Researcher: The target is the bacterial ATP-dependent Clp protease adapter protein ClpS.

Target sequence: MSWKAPDGDTELLSREREQVEEPPEYKVLLHNDDYTTMDFVVEILRDVFHKSTEEATRIMLNVHHQGVGVCGIYTAEIAETKVATVHDRARKAGFPLMASMEQV

Starting minibinder: SNMSAEEWEERDRFLDEFAKFYVELSERLKREPTEENREAFEEMLAEFDEEYEERFGKRKKWR

In silico complex, binder last:
Amino acid sequence: MSWKAPDGDTELLSREREQVEEPPEYKVLLHNDDYTTMDFVVEILRDVFHKSTEEATRIMLNVHHQGVGVCGIYTAEIAETKVATVHDRARKAGFPLMASMEQV
Amino acid sequence: SNMSAEEWEERDRFLDEFAKFYVELSERLKREPTEENREAFEEMLAEFDEEYEERFGKRKKWR
Repeated sequence: MSWKAPDGDTELLSREREQVEEPPEYKVLLHNDDYTTMDFVVEILRDVFHKSTEEATRIMLNVHHQGVGVCGIYTAEIAETKVATVHDRARKAGFPLMASMEQV
Repeated sequence: SNMSAEEWEERDRFLDEFAKFYVELSERLKREPTEENREAFEEMLAEFDEEYEERFGKRKKWR
């Protein structure tokens, strides 16, 4: 008895799942604005992104000076949740803070 | 807009130092909200912001 099955380039081409062994990762970005306070950004980075106070402060200062900065890298579902959570918390606090995500 | 690896390392070291002073002085001010502590915090912010702009901001203007 043989384990050989009919092979074809068509089946290999139709199985593009072999090219994605790990889920794609997304970086979550924060964007600077003129109204959100530095302390609020630090709190977001601590509470939503689980950064230490020191690391949250460093990321906040980077965003303040560069206009945009990376908060972390996550799978798509987690990154989407973090972006939504940032927007919800910022709006409730009265700030226009924006987050986004882009594939790594 | 692209920086060399060496320039990125220098910028990162500067931001690390800035963050240490930010945390120390902001916590001191929260614990003891005196005029002296507020002035120290604001002076630290202004000094680090100015130095950042000078060292890492826009391209040099003279060349």

Modeller: All structures and changes in binding here are predictions, not measurements.

Researcher: What happens with glutamine in place of Asp16, in the binder's first helix?

Modeller: The candidate is predicted to bind far more weakly. Asp16 forms a salt bridge with the target's Arg58, and with neutral glutamine the binder has no reliable placement. Losing the charge may contribute, though that does not show an acid is required here. The starting design remains the template, the best design so far, on which each candidate is built.

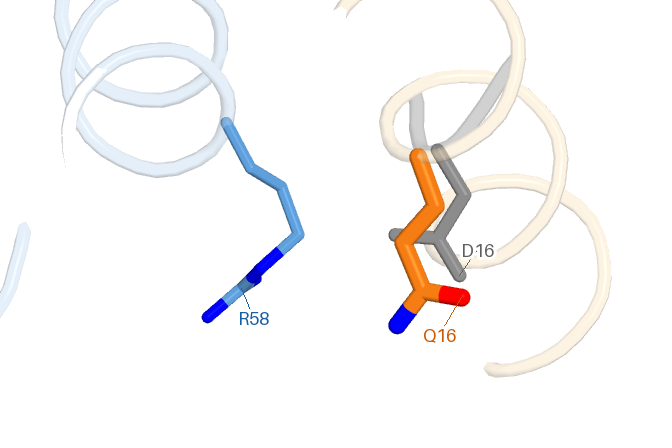
Glutamine in place of Asp16 beside the target's Arg58, with the old side chain gray, the new one orange and the target blue. These views use one predicted model apiece and draw its polar contacts as dashes; the text follows the consensus of the predictions, so the two can differ.

Researcher: And histidine in place of Val23, further along that helix?

Modeller: The modelled interface deteriorates sharply. Valine rests against the target's Thr53 and Thr57, whereas this candidate settles nowhere convincingly. A polar ring probably suits that patch less well than a branched aliphatic group. Valine stays.

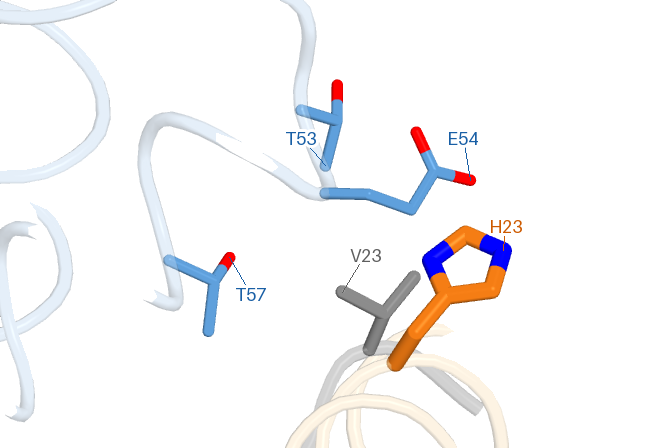
Histidine in place of Val23, laid onto the template's pose, near the target's Thr53, Glu54 and Thr57.

Researcher: In the second helix, what about histidine in place of Asp49?

Modeller: It is predicted to bind much more weakly, so the template is unchanged. Asp49 hydrogen-bonds to the target's His65, and with histidine the docking becomes uncertain. A second imidazole may fit poorly beside the target's own.

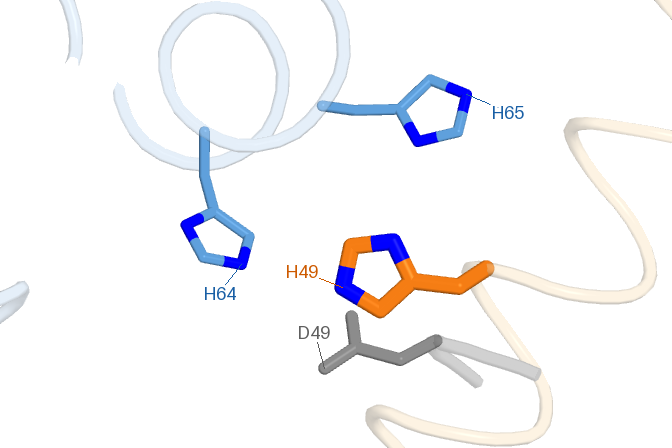
Histidine in place of Asp49, with the target's His64 and His65.

Researcher: What does valine in place of Tyr22 do, in the first helix?

Modeller: The modelled interface deteriorates greatly. Tyrosine lies against the target's Met38, Thr57 and Met60 and hydrogen-bonds to its Asp39. Valine yields no dependable complex, plausibly because it has neither the ring's reach nor its hydroxyl. Tyrosine is kept.

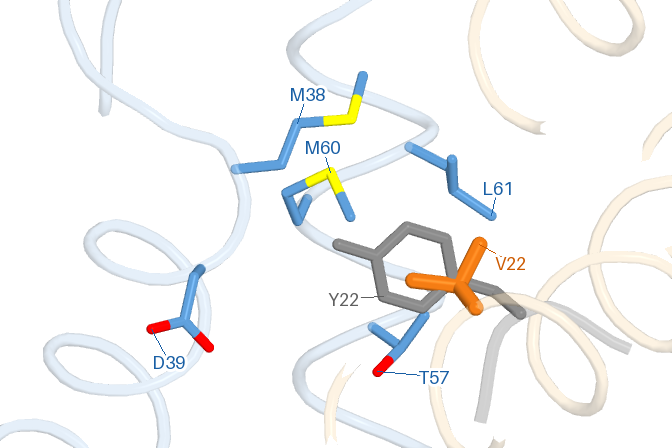
Valine in place of Tyr22, with the target's Met38, Asp39, Thr57 and Met60.

Researcher: How about threonine in place of Tyr52, in the second helix?

Modeller: The modelled interface improves, and this candidate becomes the template. Tyrosine touches the target's His65 and hydrogen-bonds to its Gln66; threonine keeps only the His65 contact. The binder also shifts, bringing its Leu45 onto the target's Met38 and its Phe48 onto the target's Leu61 and His64. In exchange, binder Phe18 draws away from target Leu61 and His65, and binder Asp49 loses its bond to His65. The smaller side chain seems to let the second helix seat its hydrophobic residues better.

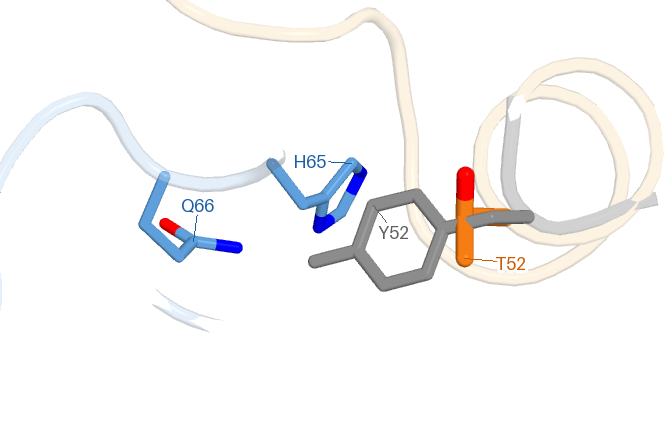
Threonine in place of Tyr52, beside the target's His65 and Gln66.

Researcher: What comes of valine in place of Lys60, in the binder's tail loop?

Modeller: That candidate is predicted to bind more weakly and is set aside. Lys60 makes a backbone-to-backbone hydrogen bond with the target's His65 and leans on its Gln66, while valine only grazes His65. Branching close to the main chain may hinder that pairing.

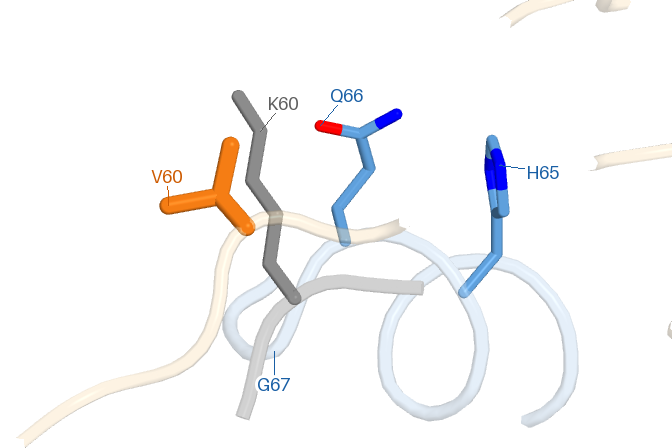
Valine in place of Lys60, near the target's His65, Gln66 and Gly67.

Researcher: And leucine in place of Phe48, in the second helix?

Modeller: The modelled interface deteriorates severely. Phenylalanine covers the target's Leu61 and His64, and leucine leaves the binder without a clear position. Both are hydrophobic, so the ring's size and flat face probably matter. The template keeps Phe48.

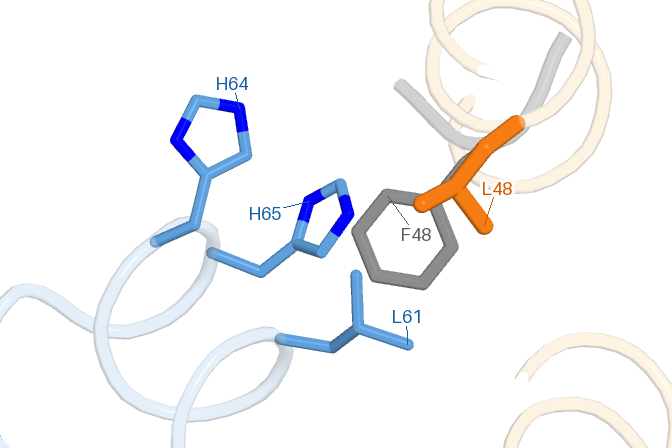
Leucine in place of Phe48, with the target's Leu61, His64 and His65.

Researcher: What about histidine in place of Phe18, in the first helix?

Modeller: It is predicted to bind far more weakly and is dropped. Either ring only brushes the target's Leu61, so direct contacts do not explain it. Elsewhere, binder Leu15 gains contact with target Arg58, but binder Arg59 leaves target His64 and binder Lys60 loses its backbone bond to target His65. Phe18 may support the fold that positions the tail.

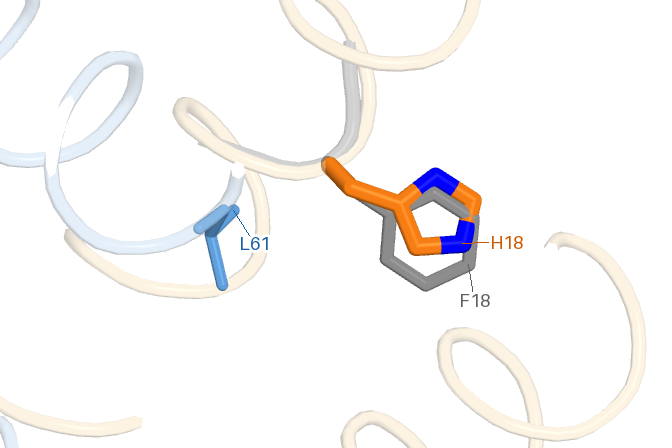
Histidine in place of Phe18, near the target's Leu61.

Researcher: Late in that helix, how does asparagine in place of Lys30 fare?

Modeller: The modelled interface deteriorates. Lysine forms a salt bridge with the target's Asp39, while asparagine makes no lasting contact, presumably because it is shorter and uncharged. Lysine stays.

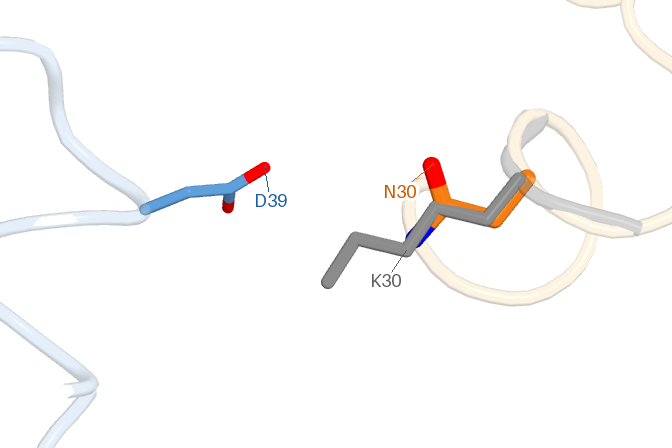
Asparagine in place of Lys30, with the target's Asp39.

Researcher: And arginine in place of Tyr22?

Modeller: This candidate is predicted to bind much more weakly, leaving the template as it is. No trustworthy arrangement emerges. Arginine could in principle pair with the target's Asp39, but its charged end is probably a poor replacement for a ring against the target's Met38 and Met60.

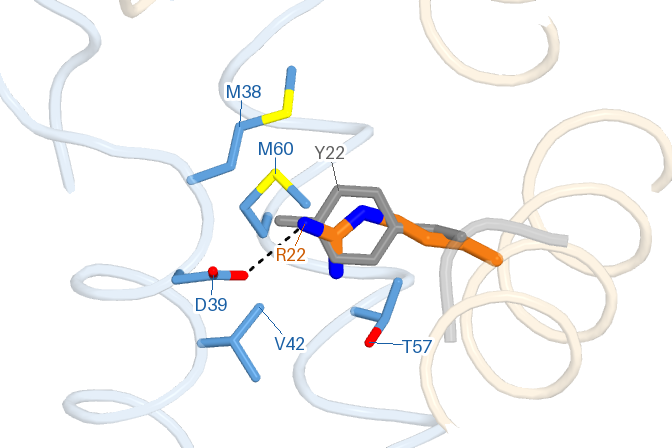
Arginine in place of Tyr22, among the target's Met38, Asp39, Val42, Thr57 and Met60.

Researcher: Early in the first helix, what does tyrosine in place of Arg11 do?

Modeller: It is predicted to bind more tightly and becomes the template, retaining Thr52. Like arginine, tyrosine hydrogen-bonds to the target's Asn62 and touches its Gln66, but it adds a hydrogen bond to Gln66 and contact with the target's His65. Binder Leu15 also gains contact with target Arg58 and Leu61. A ring tipped with a hydroxyl appears to suit this polar patch by offering both packing and hydrogen bonding.

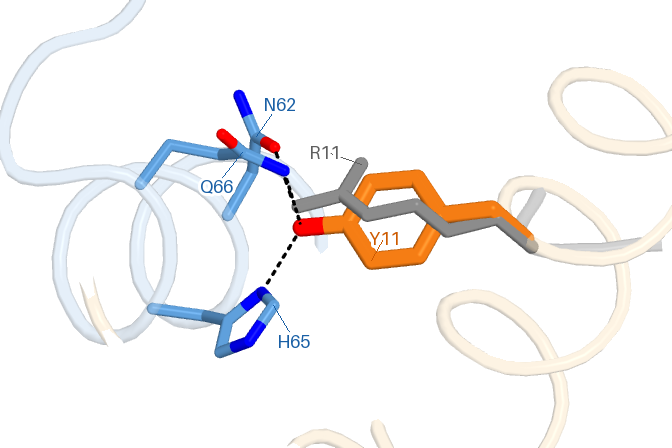
Tyrosine in place of Arg11, with the target's Asn62, His65 and Gln66.

Researcher: What if glutamate in place of Leu15, asparagine in place of Thr52 and alanine in place of Lys58 come together, across both helices and the tail?

Modeller: The modelled interface deteriorates drastically, and none is carried forward. In the template, Leu15 sits against the target's Arg58, Leu61 and Asn62, while binder Thr52 touches target His65 and binder Lys58 just skims it. The candidate has no well-defined docking. A charge at leucine's packed position is a plausible cause, but the substitutions cannot be separated.

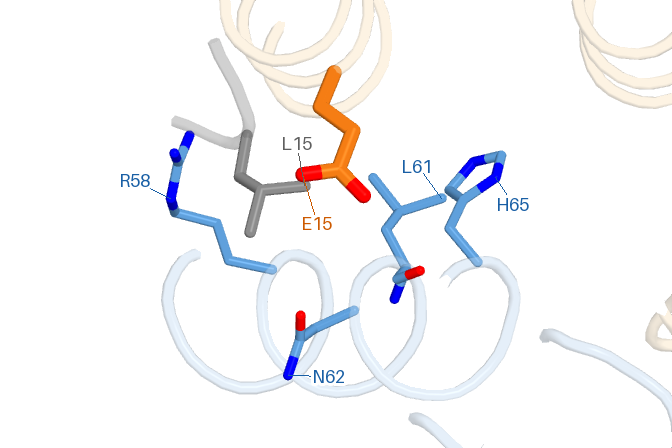
Glutamate in place of Leu15, with the target's Arg58, Leu61, Asn62 and His65.

Researcher: How about tyrosine in place of Ala19, midway along the first helix?

Modeller: It is predicted to bind far more weakly. Alanine fits against the target's Thr57 and Arg58, and with tyrosine the complex is no longer reliably placed. There is probably too little room for a ring, and the template keeps alanine.

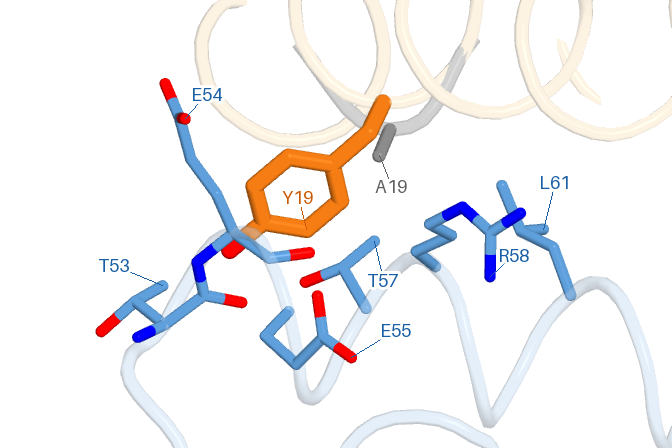
Tyrosine in place of Ala19, laid onto the template's pose, near the target's Glu54, Thr57, Arg58 and Leu61.

Researcher: What about phenylalanine in place of Asp16, arginine in place of Lys30 and, in the tail, histidine in place of Lys61?

Modeller: The modelled interface deteriorates, so the template stands. Phenylalanine exchanges the salt bridge with the target's Arg58 for packing against it, and arginine preserves the bridge to the target's Asp39. Histidine loses lysine's faint contact with target Asp34, and binder Lys60 comes off target Gln66. No single substitution can be blamed.

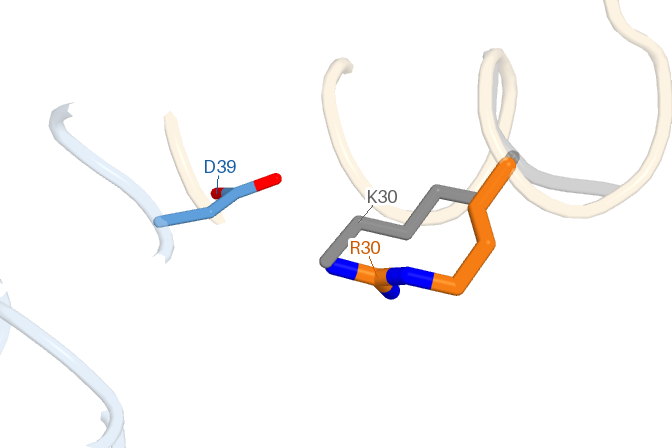
Arginine in place of Lys30, beside the target's Asp39.

Researcher: And tyrosine in place of Arg59, in the tail?

Modeller: The candidate is predicted to bind more weakly and is not kept. Arginine hydrogen-bonds to the target's His64 and lies against both it and His65; tyrosine scarcely reaches the target's Gln66. Binder Lys60 also loses its backbone bond to His65 and its contact with Gln66, suggesting that Arg59 holds this stretch in position.

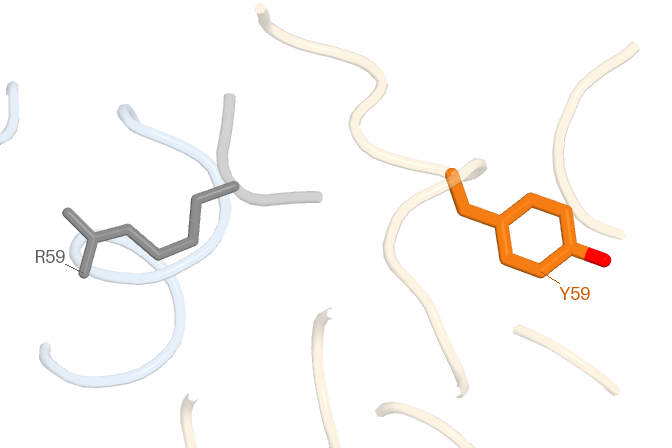
Tyrosine in place of Arg59, with the template laid onto the new pose and no target residue near enough to draw.

Researcher: What happens with glutamine in place of Tyr22?

Modeller: The modelled interface deteriorates steeply, and tyrosine stays. The binder finds no convincing seat. Glutamine can form hydrogen bonds, but it probably cannot replace the ring's coverage of the target's Met38, Thr57 and Met60, a lack it shares with valine and arginine.

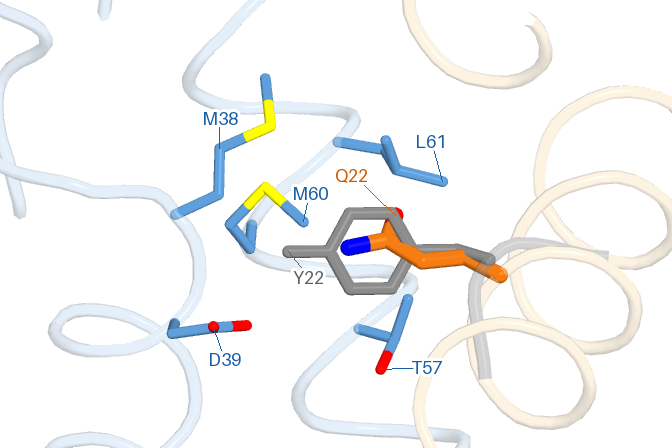
Glutamine in place of Tyr22, with the target's Met38, Asp39, Thr57 and Met60.

Researcher: And alanine in place of Asp16, isoleucine in place of Glu17 and isoleucine in place of Val23, all in the first helix?

Modeller: This candidate is predicted to bind more tightly and becomes the template. Ile23 keeps valine's contacts with the target's Thr53 and Thr57 and adds its Glu54. Binder Ala16 only grazes target Glu54 and Arg58, and binder position 17 makes no sustained contact before or after. The salt bridges from binder Asp12 and Asp16 to Arg58 both disappear, so they are dispensable here, while binder Tyr22 gains a hydrogen bond to the backbone of target Asp39. Closer packing may compensate, but no one substitution can take the credit.

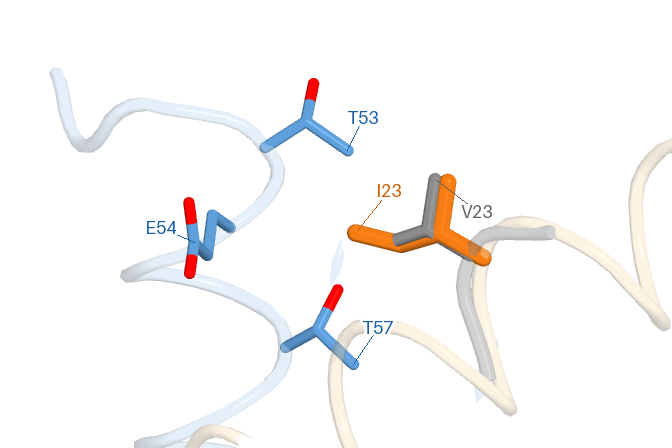
Isoleucine in place of Val23, with the target's Thr53, Glu54 and Thr57.

Researcher: Which design is best overall?

Modeller: That template, which has a confidently modelled interface and is predicted to bind far more tightly than the start. It carries Tyr11, Ala16, Ile17, Ile23 and Thr52.

Final sequence: SNMSAEEWEEYDRFLAIFAKFYIELSERLKREPTEENREAFEEMLAEFDEETEERFGKRKKWR

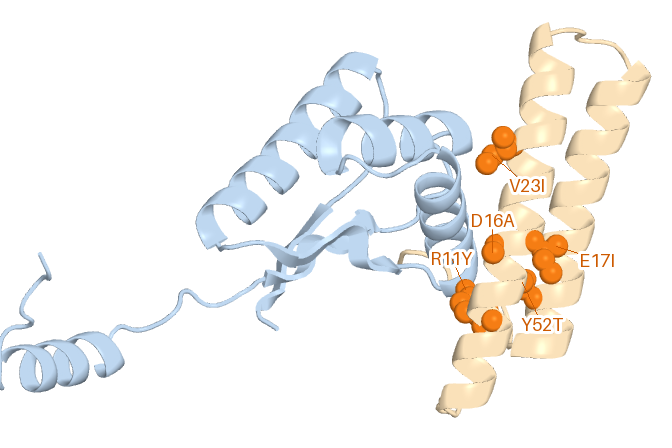
The final complex, with the target pale blue, the binder pale orange and side chains that differ from the start as orange spheres.

Researcher: What does this target want from a binder?

Modeller: On the first helix, the predictions favor Tyr22 against the target's Met38, Met60 and Asp39, and Tyr11 by its Asn62 and His65. Binder Leu15, a small Ala19 and an aliphatic residue at 23 follow the target's helix, while a long, positive side chain at 30 reaches its Asp39.

On the second helix, they favor Leu45 against target Met38, aromatic Phe48 over target Leu61, His64 and His65, and Asp49 and a compact Thr52, which in the final model hydrogen-bond to His64 and His65 respectively. The binder's tail holds the same histidines through Arg59 and the backbone of Lys60.

They disfavor valine, arginine or glutamine at binder position 22, bulk at 19, histidine at 18, 23 or 49, leucine at 48, and substitutions that loosen the tail. At 16, glutamine fares badly, yet alanine is accepted alongside other substitutions, so a salt bridge to the target's Arg58 appears optional when the surrounding packing is good.